# Designing a minibinder against a Bacteroidota phosphatase-domain protein

The target is a phosphotyrosine protein phosphatase I domain-containing protein from Bacteroidota.

Target sequence: MKKILLISERNSCRSQMAEGWLRYYGKGSLEVHSAGIIPTTLDPHAAYAMSQEIIDISGYKSKGIGQFLDQEFDYILVLCDNIGDKLAAFKGKPQIYEFPFPDVASMNLSGEEKSKAYAQLRDELENFCFDFVHQKIKALI

Starting binder sequence: MSERLRAVLSFFRAFILFLEDNGAPVDGSLYRLYRRYRDDGSRESYRELMRAMERALEDFLRSR

Here is the predicted structure of the unmutated complex.
Amino acid sequence: MKKILLISERNSCRSQMAEGWLRYYGKGSLEVHSAGIIPTTLDPHAAYAMSQEIIDISGYKSKGIGQFLDQEFDYILVLCDNIGDKLAAFKGKPQIYEFPFPDVASMNLSGEEKSKAYAQLRDELENFCFDFVHQKIKALI
Amino acid sequence: MSERLRAVLSFFRAFILFLEDNGAPVDGSLYRLYRRYRDDGSRESYRELMRAMERALEDFLRSR
Repeated sequence: MKKILLISERNSCRSQMAEGWLRYYGKGSLEVHSAGIIPTTLDPHAAYAMSQEIIDISGYKSKGIGQFLDQEFDYILVLCDNIGDKLAAFKGKPQIYEFPFPDVASMNLSGEEKSKAYAQLRDELENFCFDFVHQKIKALI
Repeated sequence: MSERLRAVLSFFRAFILFLEDNGAPVDGSLYRLYRRYRDDGSRESYRELMRAMERALEDFLRSR
């Protein structure tokens, strides 16, 4: 079983959506956790967008990266910019992948534009997570 | 991505999961064809992916 940490700025949207997708596509082969640099709470627009794909993340909690520093991960996936040297404190030798995604909550969008941005992010993260499972975990290419 | 392409890709991902859940190993060629269709959305890549999916299903059914 591979142990994965997803990191975003707030652990409210990007890393929560990605956690939902990795749990779905990785099933019993992955132990998935997510965290934020400055954690807040689950973004209800993220939960709604994922529910449209029948993935329920409504019970997910936002967590700080500090709670994971004494754990060893096989993979750390960084989904935000400006992580700096915050990864240096993690134990072991995790494989680190940095794939920044848009911070859609900070774009100050409203109405249909906002819904579309969250749905587009959800779909981009689905493609990313599906590829991660099949390329890195299953090693198909 | 158009809603049609998204719906078709959801079908292909579900099919790949079905094979995996039933112990049929998904090979790299099927996964590469899925990515190609996702990336270009063309009729040709769709047809190639569909043929590969049909072969994978036939192989799975023969192995049971």

All structures and changes in binding described here are computed predictions, and none has been confirmed by measurement.

## Around the target's Glu126 to His134

Does mutating the binder's arginine 32 to tyrosine and arginine 38 to methionine raise affinity, lower it, or leave it alone? The prediction is that it lowers affinity. On the binder's second helix, Arg32 rests against the target's Ile141 and Arg38 forms a salt bridge with the target's Asp131. Their replacements only graze those partners, and uncharged methionine cannot keep the bridge. The binder's Arg35 pairs with Asp131 instead, apparently without making up the loss.

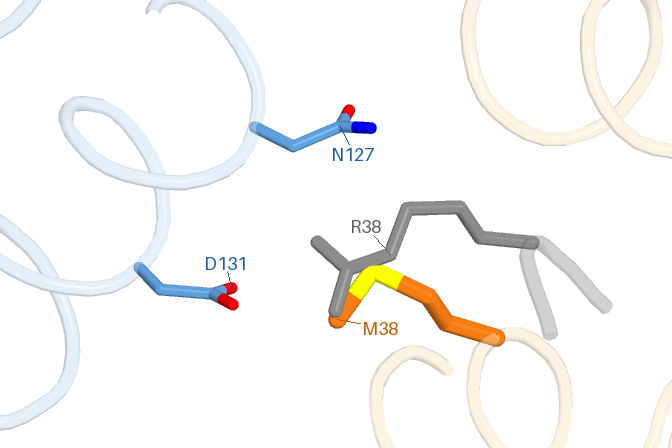
Arginine 38 to methionine near the target's Asn127 and Asp131, with the old side chain in gray, the new one in orange and target residues in blue. The close-ups each come from a single predicted structure, whose polar contacts are dashed; the text follows the consensus of the predictions, so the two can differ.

The parent sequence, meaning the best design so far, is still the starting one. Is it true that a variant changing arginine 13 to histidine binds about as well? No, it is predicted to bind far worse, and the model cannot place it reliably. From the first helix, Arg13 hydrogen-bonds to the target's Tyr25 and Asn127, lies against Phe130 and forms a salt bridge with Glu126. Histidine is shorter and mostly uncharged, so it probably cannot span this network.

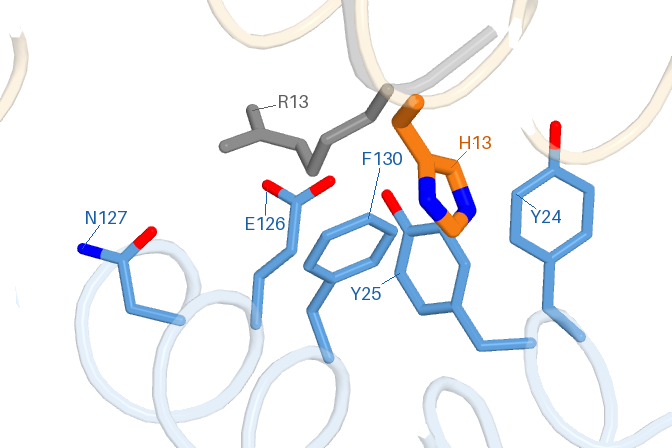
Arginine 13 to histidine, with the variant laid onto the earlier pose beside the target's Tyr25, Glu126, Asn127 and Phe130.

Would changing arginine 35 to histidine and arginine 38 to lysine strengthen the binder's grip? No, the modelled grip becomes much weaker. Lys38 keeps the salt bridge to the target's Asp131, and His35 hydrogen-bonds to that aspartate, which Arg35 only brushed. The binder's Arg13 does lose its hydrogen bond to the target's Tyr25, but the contacts do not readily explain so large a drop.

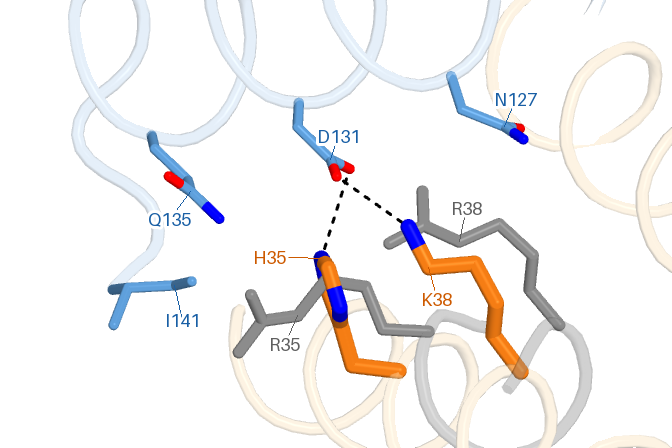
Arginine 35 to histidine and arginine 38 to lysine near the target's Asn127, Asp131, Gln135 and Ile141.

How does isoleucine 16 to alanine alter the interaction? The computed interaction is diminished. Ile16, on the first helix, nestles against the target's Phe130 and His134, while alanine reaches only Phe130. The binder's Glu20 also lets go of His134, though it gains a salt bridge to the target's Lys138, and the binder's Phe12 meets Phe130. A methyl group seems too small to cover both rings.

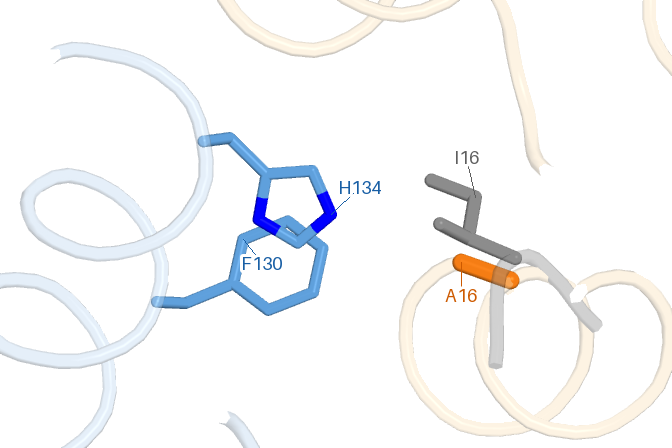
Isoleucine 16 to alanine beside the target's Phe130 and His134.

With serine 10 to glutamate and arginine 38 to alanine, does the binder become less sticky? Yes, it is predicted to be less sticky. Ser10 has no lasting contact, whereas Glu10 brings a negative charge close to the target's Glu53 and Glu126. Ala38 gives up the bridge to the target's Asp131, which the binder's Arg35 again takes over. Repulsion and the missing arginine could both contribute.

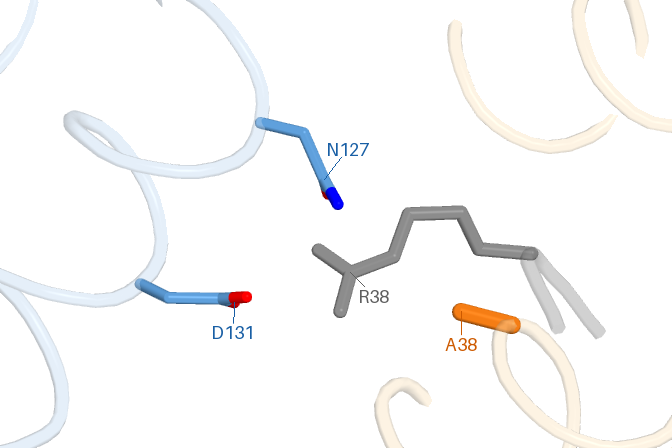
Arginine 38 to alanine near the target's Asn127 and Asp131.

Suppose glutamate 20 to tyrosine and tyrosine 31 to phenylalanine are introduced together: what happens to binding? It is expected to weaken greatly, and no trustworthy bound arrangement emerges. In the parent sequence, Glu20 hydrogen-bonds to the target's His134. Tyr31, on the second helix, sits among the target's Phe130, His134, Leu140 and Ile141 and hydrogen-bonds to Asp131 and Gln135. Phenylalanine lacks the hydroxyl for such bonds, but the bulky ring at position 20 may matter as well.

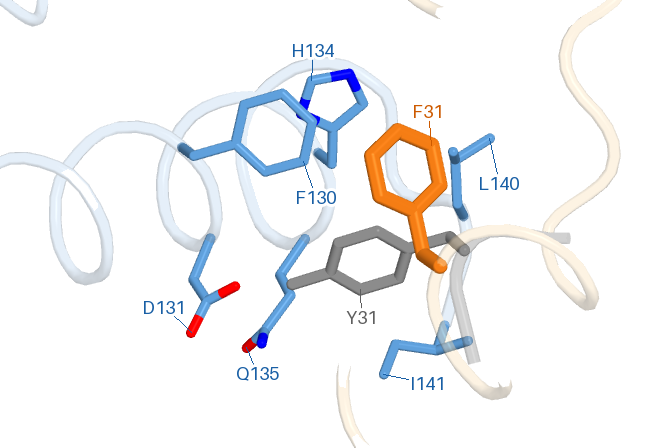
Tyrosine 31 to phenylalanine, with the variant laid onto the earlier pose among the target's Phe130, Asp131, His134, Gln135, Leu140 and Ile141.

## Along the binder's first helix

Is isoleucine 16 to leucine affinity-enhancing, affinity-reducing or neutral? It is predicted to enhance affinity. Leucine touches the same target residues, Phe130 and His134. The binder's Phe12 now also lies against Phe130, while Glu20 keeps its hydrogen bond to His134 but no longer presses against it. Leucine branches farther from the backbone and suits helices better, so it may fit these rings more comfortably. This variant becomes the parent sequence.

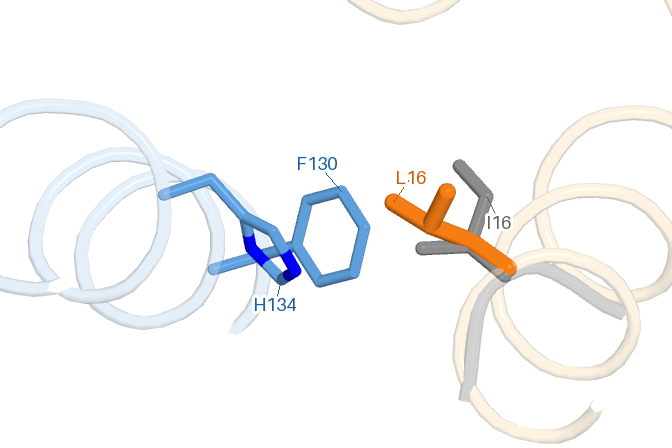
Isoleucine 16 to leucine beside the target's Phe130 and His134.

True or false: does a variant with leucine 17 to glutamate and glutamate 20 to glutamine bind about as well as the parent sequence? False, its predicted binding is far worse. Leu17 lies against the target's Tyr24 and Tyr25, but Glu17 keeps only Tyr25. Gln20 retains the hydrogen bond to the target's His134 and adds another to Lys138. Putting a charge against the aromatic patch is a plausible cause, although neither mutation is tested alone.

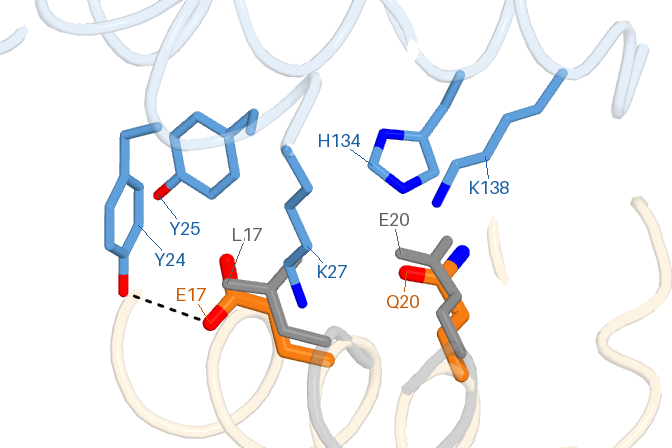
Leucine 17 to glutamate and glutamate 20 to glutamine near the target's Tyr24, Tyr25, Lys27, His134 and Lys138.

Would arginine 6 to glutamine tighten the binder's hold? No, it is predicted to loosen the hold considerably. Arg6 forms salt bridges with the target's Glu53 and Asp123, despite the like charge of the target's Arg122 nearby. Shorter, neutral glutamine finds no stable partner, and the binder's Arg38 also slips off the target's Asn127. This acidic spot appears to need a long, positive side chain.

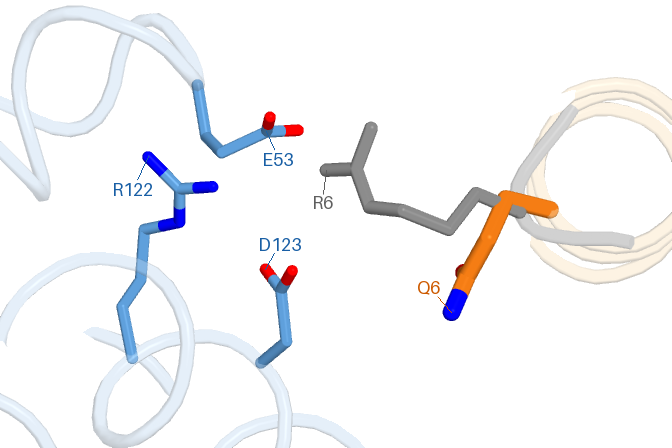
Arginine 6 to glutamine near the target's Glu53, Arg122 and Asp123.

What do arginine 6 to isoleucine and leucine 16 to tyrosine do to the interaction? In the model, they diminish it sharply. Ile6 abandons the bridges to the target's Glu53 and Asp123, while Tyr16 still meets Phe130 and His134. Since replacing Arg6 alone is already very costly, the result says little about tyrosine at position 16.

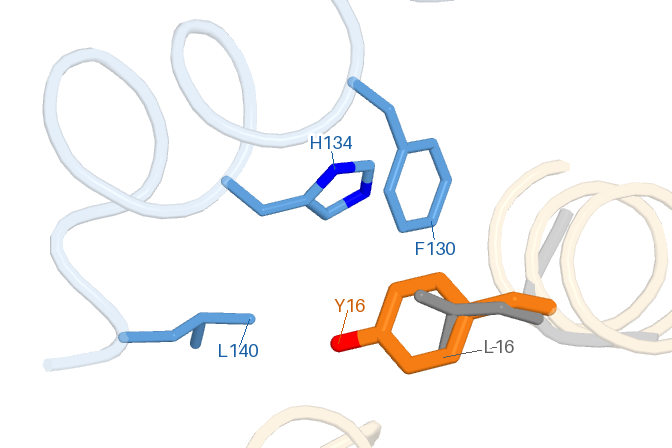
Leucine 16 to tyrosine near the target's Phe130, His134 and Leu140.

Does the binder lose stickiness with leucine 16 to histidine and leucine 17 to isoleucine? Yes, a great deal, according to the prediction. His16 keeps the target's Phe130 and His134 as neighbours and even hydrogen-bonds to His134. Ile17 still touches the target's Tyr24 and Tyr25. The contacts do not account for the loss, though burying a polar ring or changing the side chain's branching could spoil the fit.

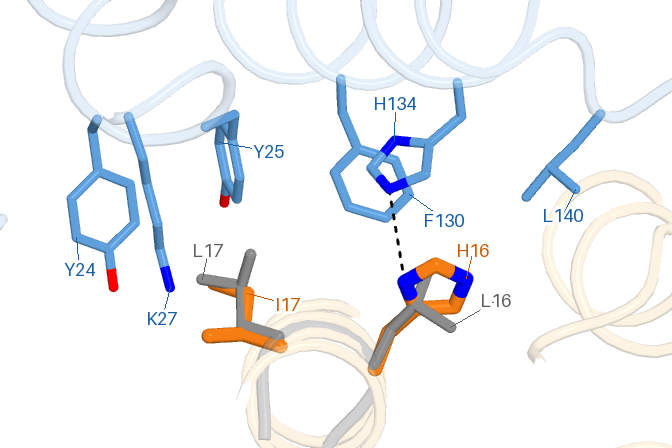
Leucine 16 to histidine and leucine 17 to isoleucine near the target's Tyr24, Tyr25, Phe130 and His134.

## Around the target's Tyr25, Lys27 and Ile141

If aspartate 21 to tyrosine and arginine 32 to leucine are introduced, how does binding respond? It is expected to improve. Asp21, on the first helix, has a salt bridge with the target's Lys27, whereas Tyr21 makes no persistent contact. Leu32 rests against the target's Ile141, as Arg32 did. A nonpolar partner may suit that isoleucine better, and the lost bridge seems dispensable, but neither mutation can be credited alone. Both are carried into the new parent sequence.

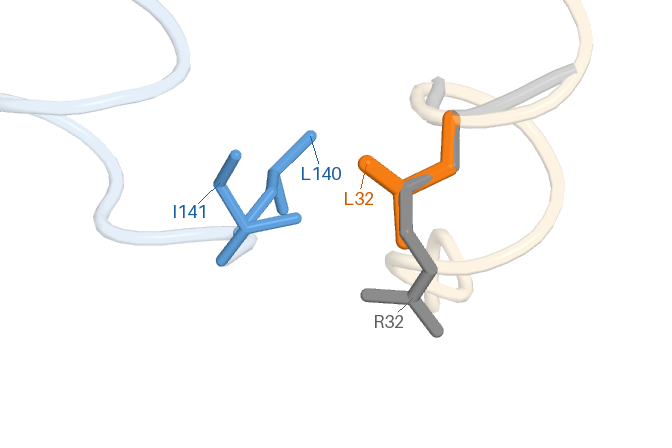
Arginine 32 to leucine beside the target's Leu140 and Ile141.

In this background, does arginine 13 to histidine enhance affinity, reduce it, or make no difference? Predicted affinity is greatly reduced. The binder shifts its pose, and His13 lies against the target's Tyr24 and Tyr25, without arginine's hydrogen bonds or its bridge to Glu126. The binder's Arg6 trades the target's Asp123 for Glu126, and the binder's Phe12 leaves Phe130. Arg13 thus appears to help hold the whole helix in register.

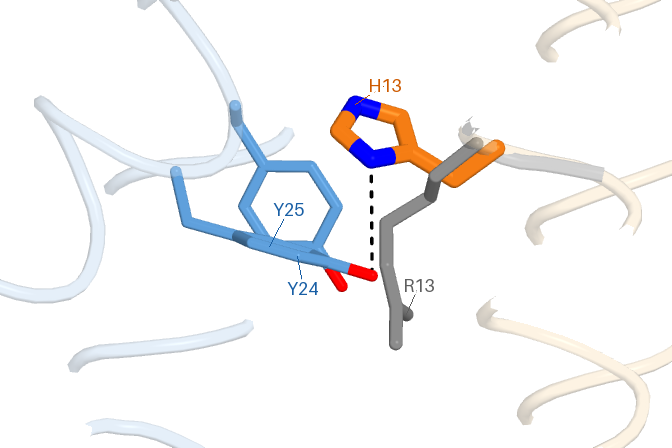
Arginine 13 to histidine near the target's Tyr24 and Tyr25, with the old binder laid onto the new pose.

## Along the binder's second helix

Is it true that tyrosine 31 to proline with arginine 38 to glutamate leaves binding about the same? No, predicted binding is far worse, and the binder's position becomes uncertain. Proline removes the ring and hydroxyl that engage the target's Asp131, Gln135 and their neighbours, and it tends to disrupt helices. Glutamate puts a negative charge where Arg38 paired with Asp131. Either could plausibly be enough.

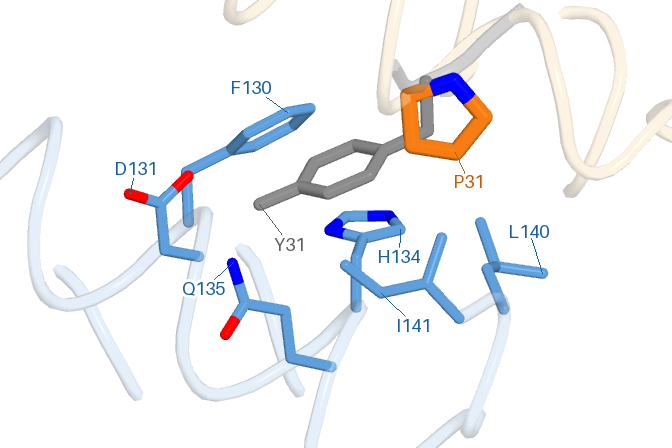
Tyrosine 31 to proline, with the variant laid onto the earlier pose near the target's Phe130, Asp131, His134 and Gln135.

Would glycine 28 to isoleucine and arginine 35 to tyrosine give a firmer grip? No, the computed grip is much weaker, with no dependable model of the complex. Gly28 skims the target's Leu140 and Ile141, so a branched side chain might crowd them. Arg35 in this parent sequence forms a salt bridge with the target's Asp131, which tyrosine cannot do. The two effects cannot be separated here.

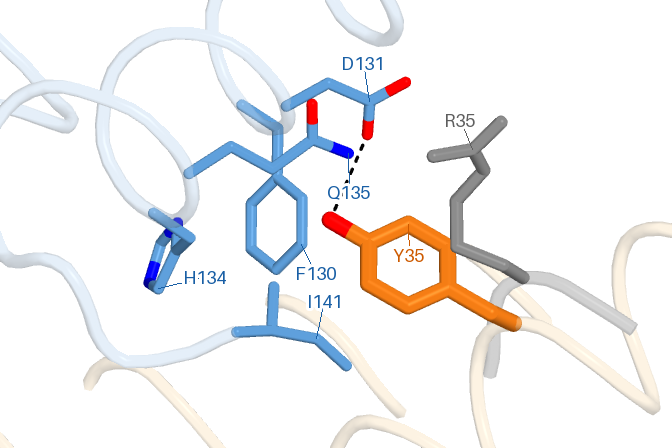
Arginine 35 to tyrosine near the target's Phe130, Asp131, His134, Gln135 and Ile141.

How does arginine 38 to glutamine, on its own, change the interaction? It is predicted to diminish it greatly. Arg38 leans on the target's Asn127 and bridges to Asp131, while glutamine only brushes them. The binder's Arg13 also loses its hydrogen bond to the target's Tyr25. Arginine's reach and charge probably both count, although the contacts do not show why the earlier methionine and alanine variants suffer less.

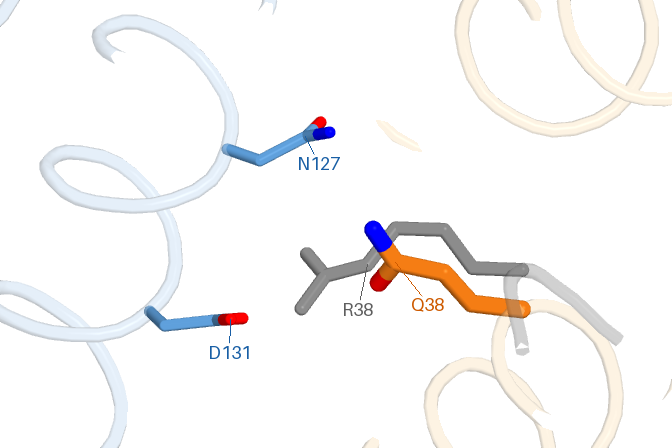
Arginine 38 to glutamine near the target's Asn127 and Asp131.

Do valine 26 to isoleucine and tyrosine 34 to phenylalanine make the binder less sticky? Yes, the model finds it less sticky. Ile26, in the loop between the helices, makes fuller contact with the target's Leu140, and Phe34 stays against the target's Phe130, as Tyr34 did. However, the binder's Arg35 loses its bridge to Asp131 and Arg13 its hydrogen bond to Tyr25, suggesting that modest local changes can disturb polar contacts elsewhere.

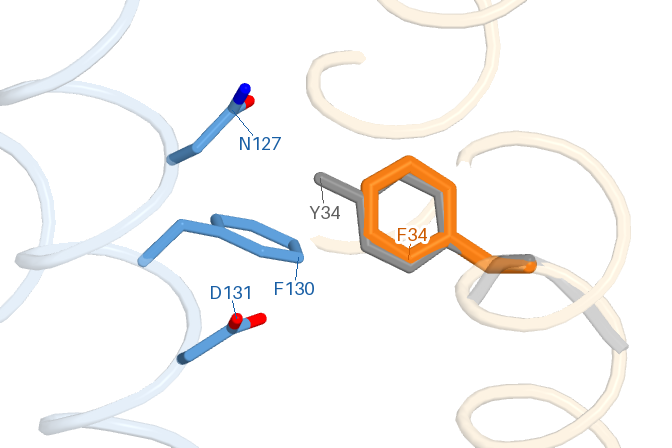
Tyrosine 34 to phenylalanine near the target's Asn127, Phe130 and Asp131.

## The interface as a whole

The best design carries isoleucine 16 to leucine, aspartate 21 to tyrosine and arginine 32 to leucine. It is predicted to bind far better than the starting design, with a confidently modelled interface.

Best binder sequence: MSERLRAVLSFFRAFLLFLEYNGAPVDGSLYLLYRRYRDDGSRESYRELMRAMERALEDFLRSR

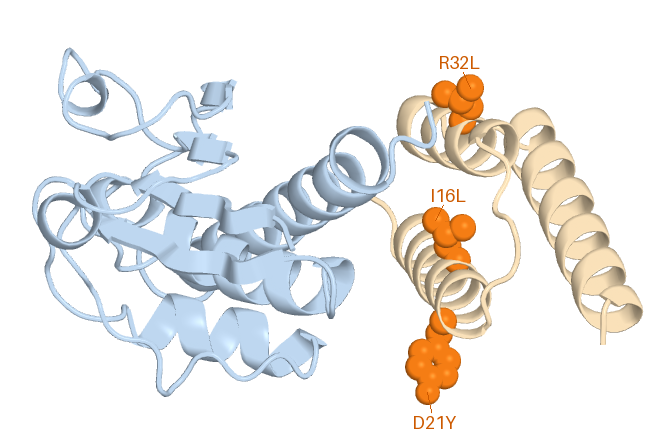
The whole final complex, with the target in pale blue, the binder in pale orange and side chains that differ from the start as orange spheres.

The predictions favor arginines facing this target's acidic residues. The binder's Arg6 pairs with Glu53 and Asp123, Arg13 with Glu126, and Arg38 with Asp131, supported by Arg35. Single mutations make the case clearest at positions 6, 13 and 38.

Against the target's Phe130 and His134, they favor leucine at binder position 16 over isoleucine or alanine, with the binder's Phe12 and Tyr34 also covering Phe130. Evidence from paired mutations supports keeping the binder's Leu17 against Tyr24 and Tyr25, Glu20 at His134, and Tyr31 hydrogen-bonded to Asp131 and Gln135. Leucine at position 32, facing the target's Ile141, is favored together with Tyr21.

The predictions argue against shortening or neutralizing the key arginines and, less directly, against acidic side chains at binder positions 10, 17 and 38, bulk at 28 and proline at 31. An added hydrogen bond is not enough on its own to recommend a variant, since several gain one and are still predicted to bind far worse.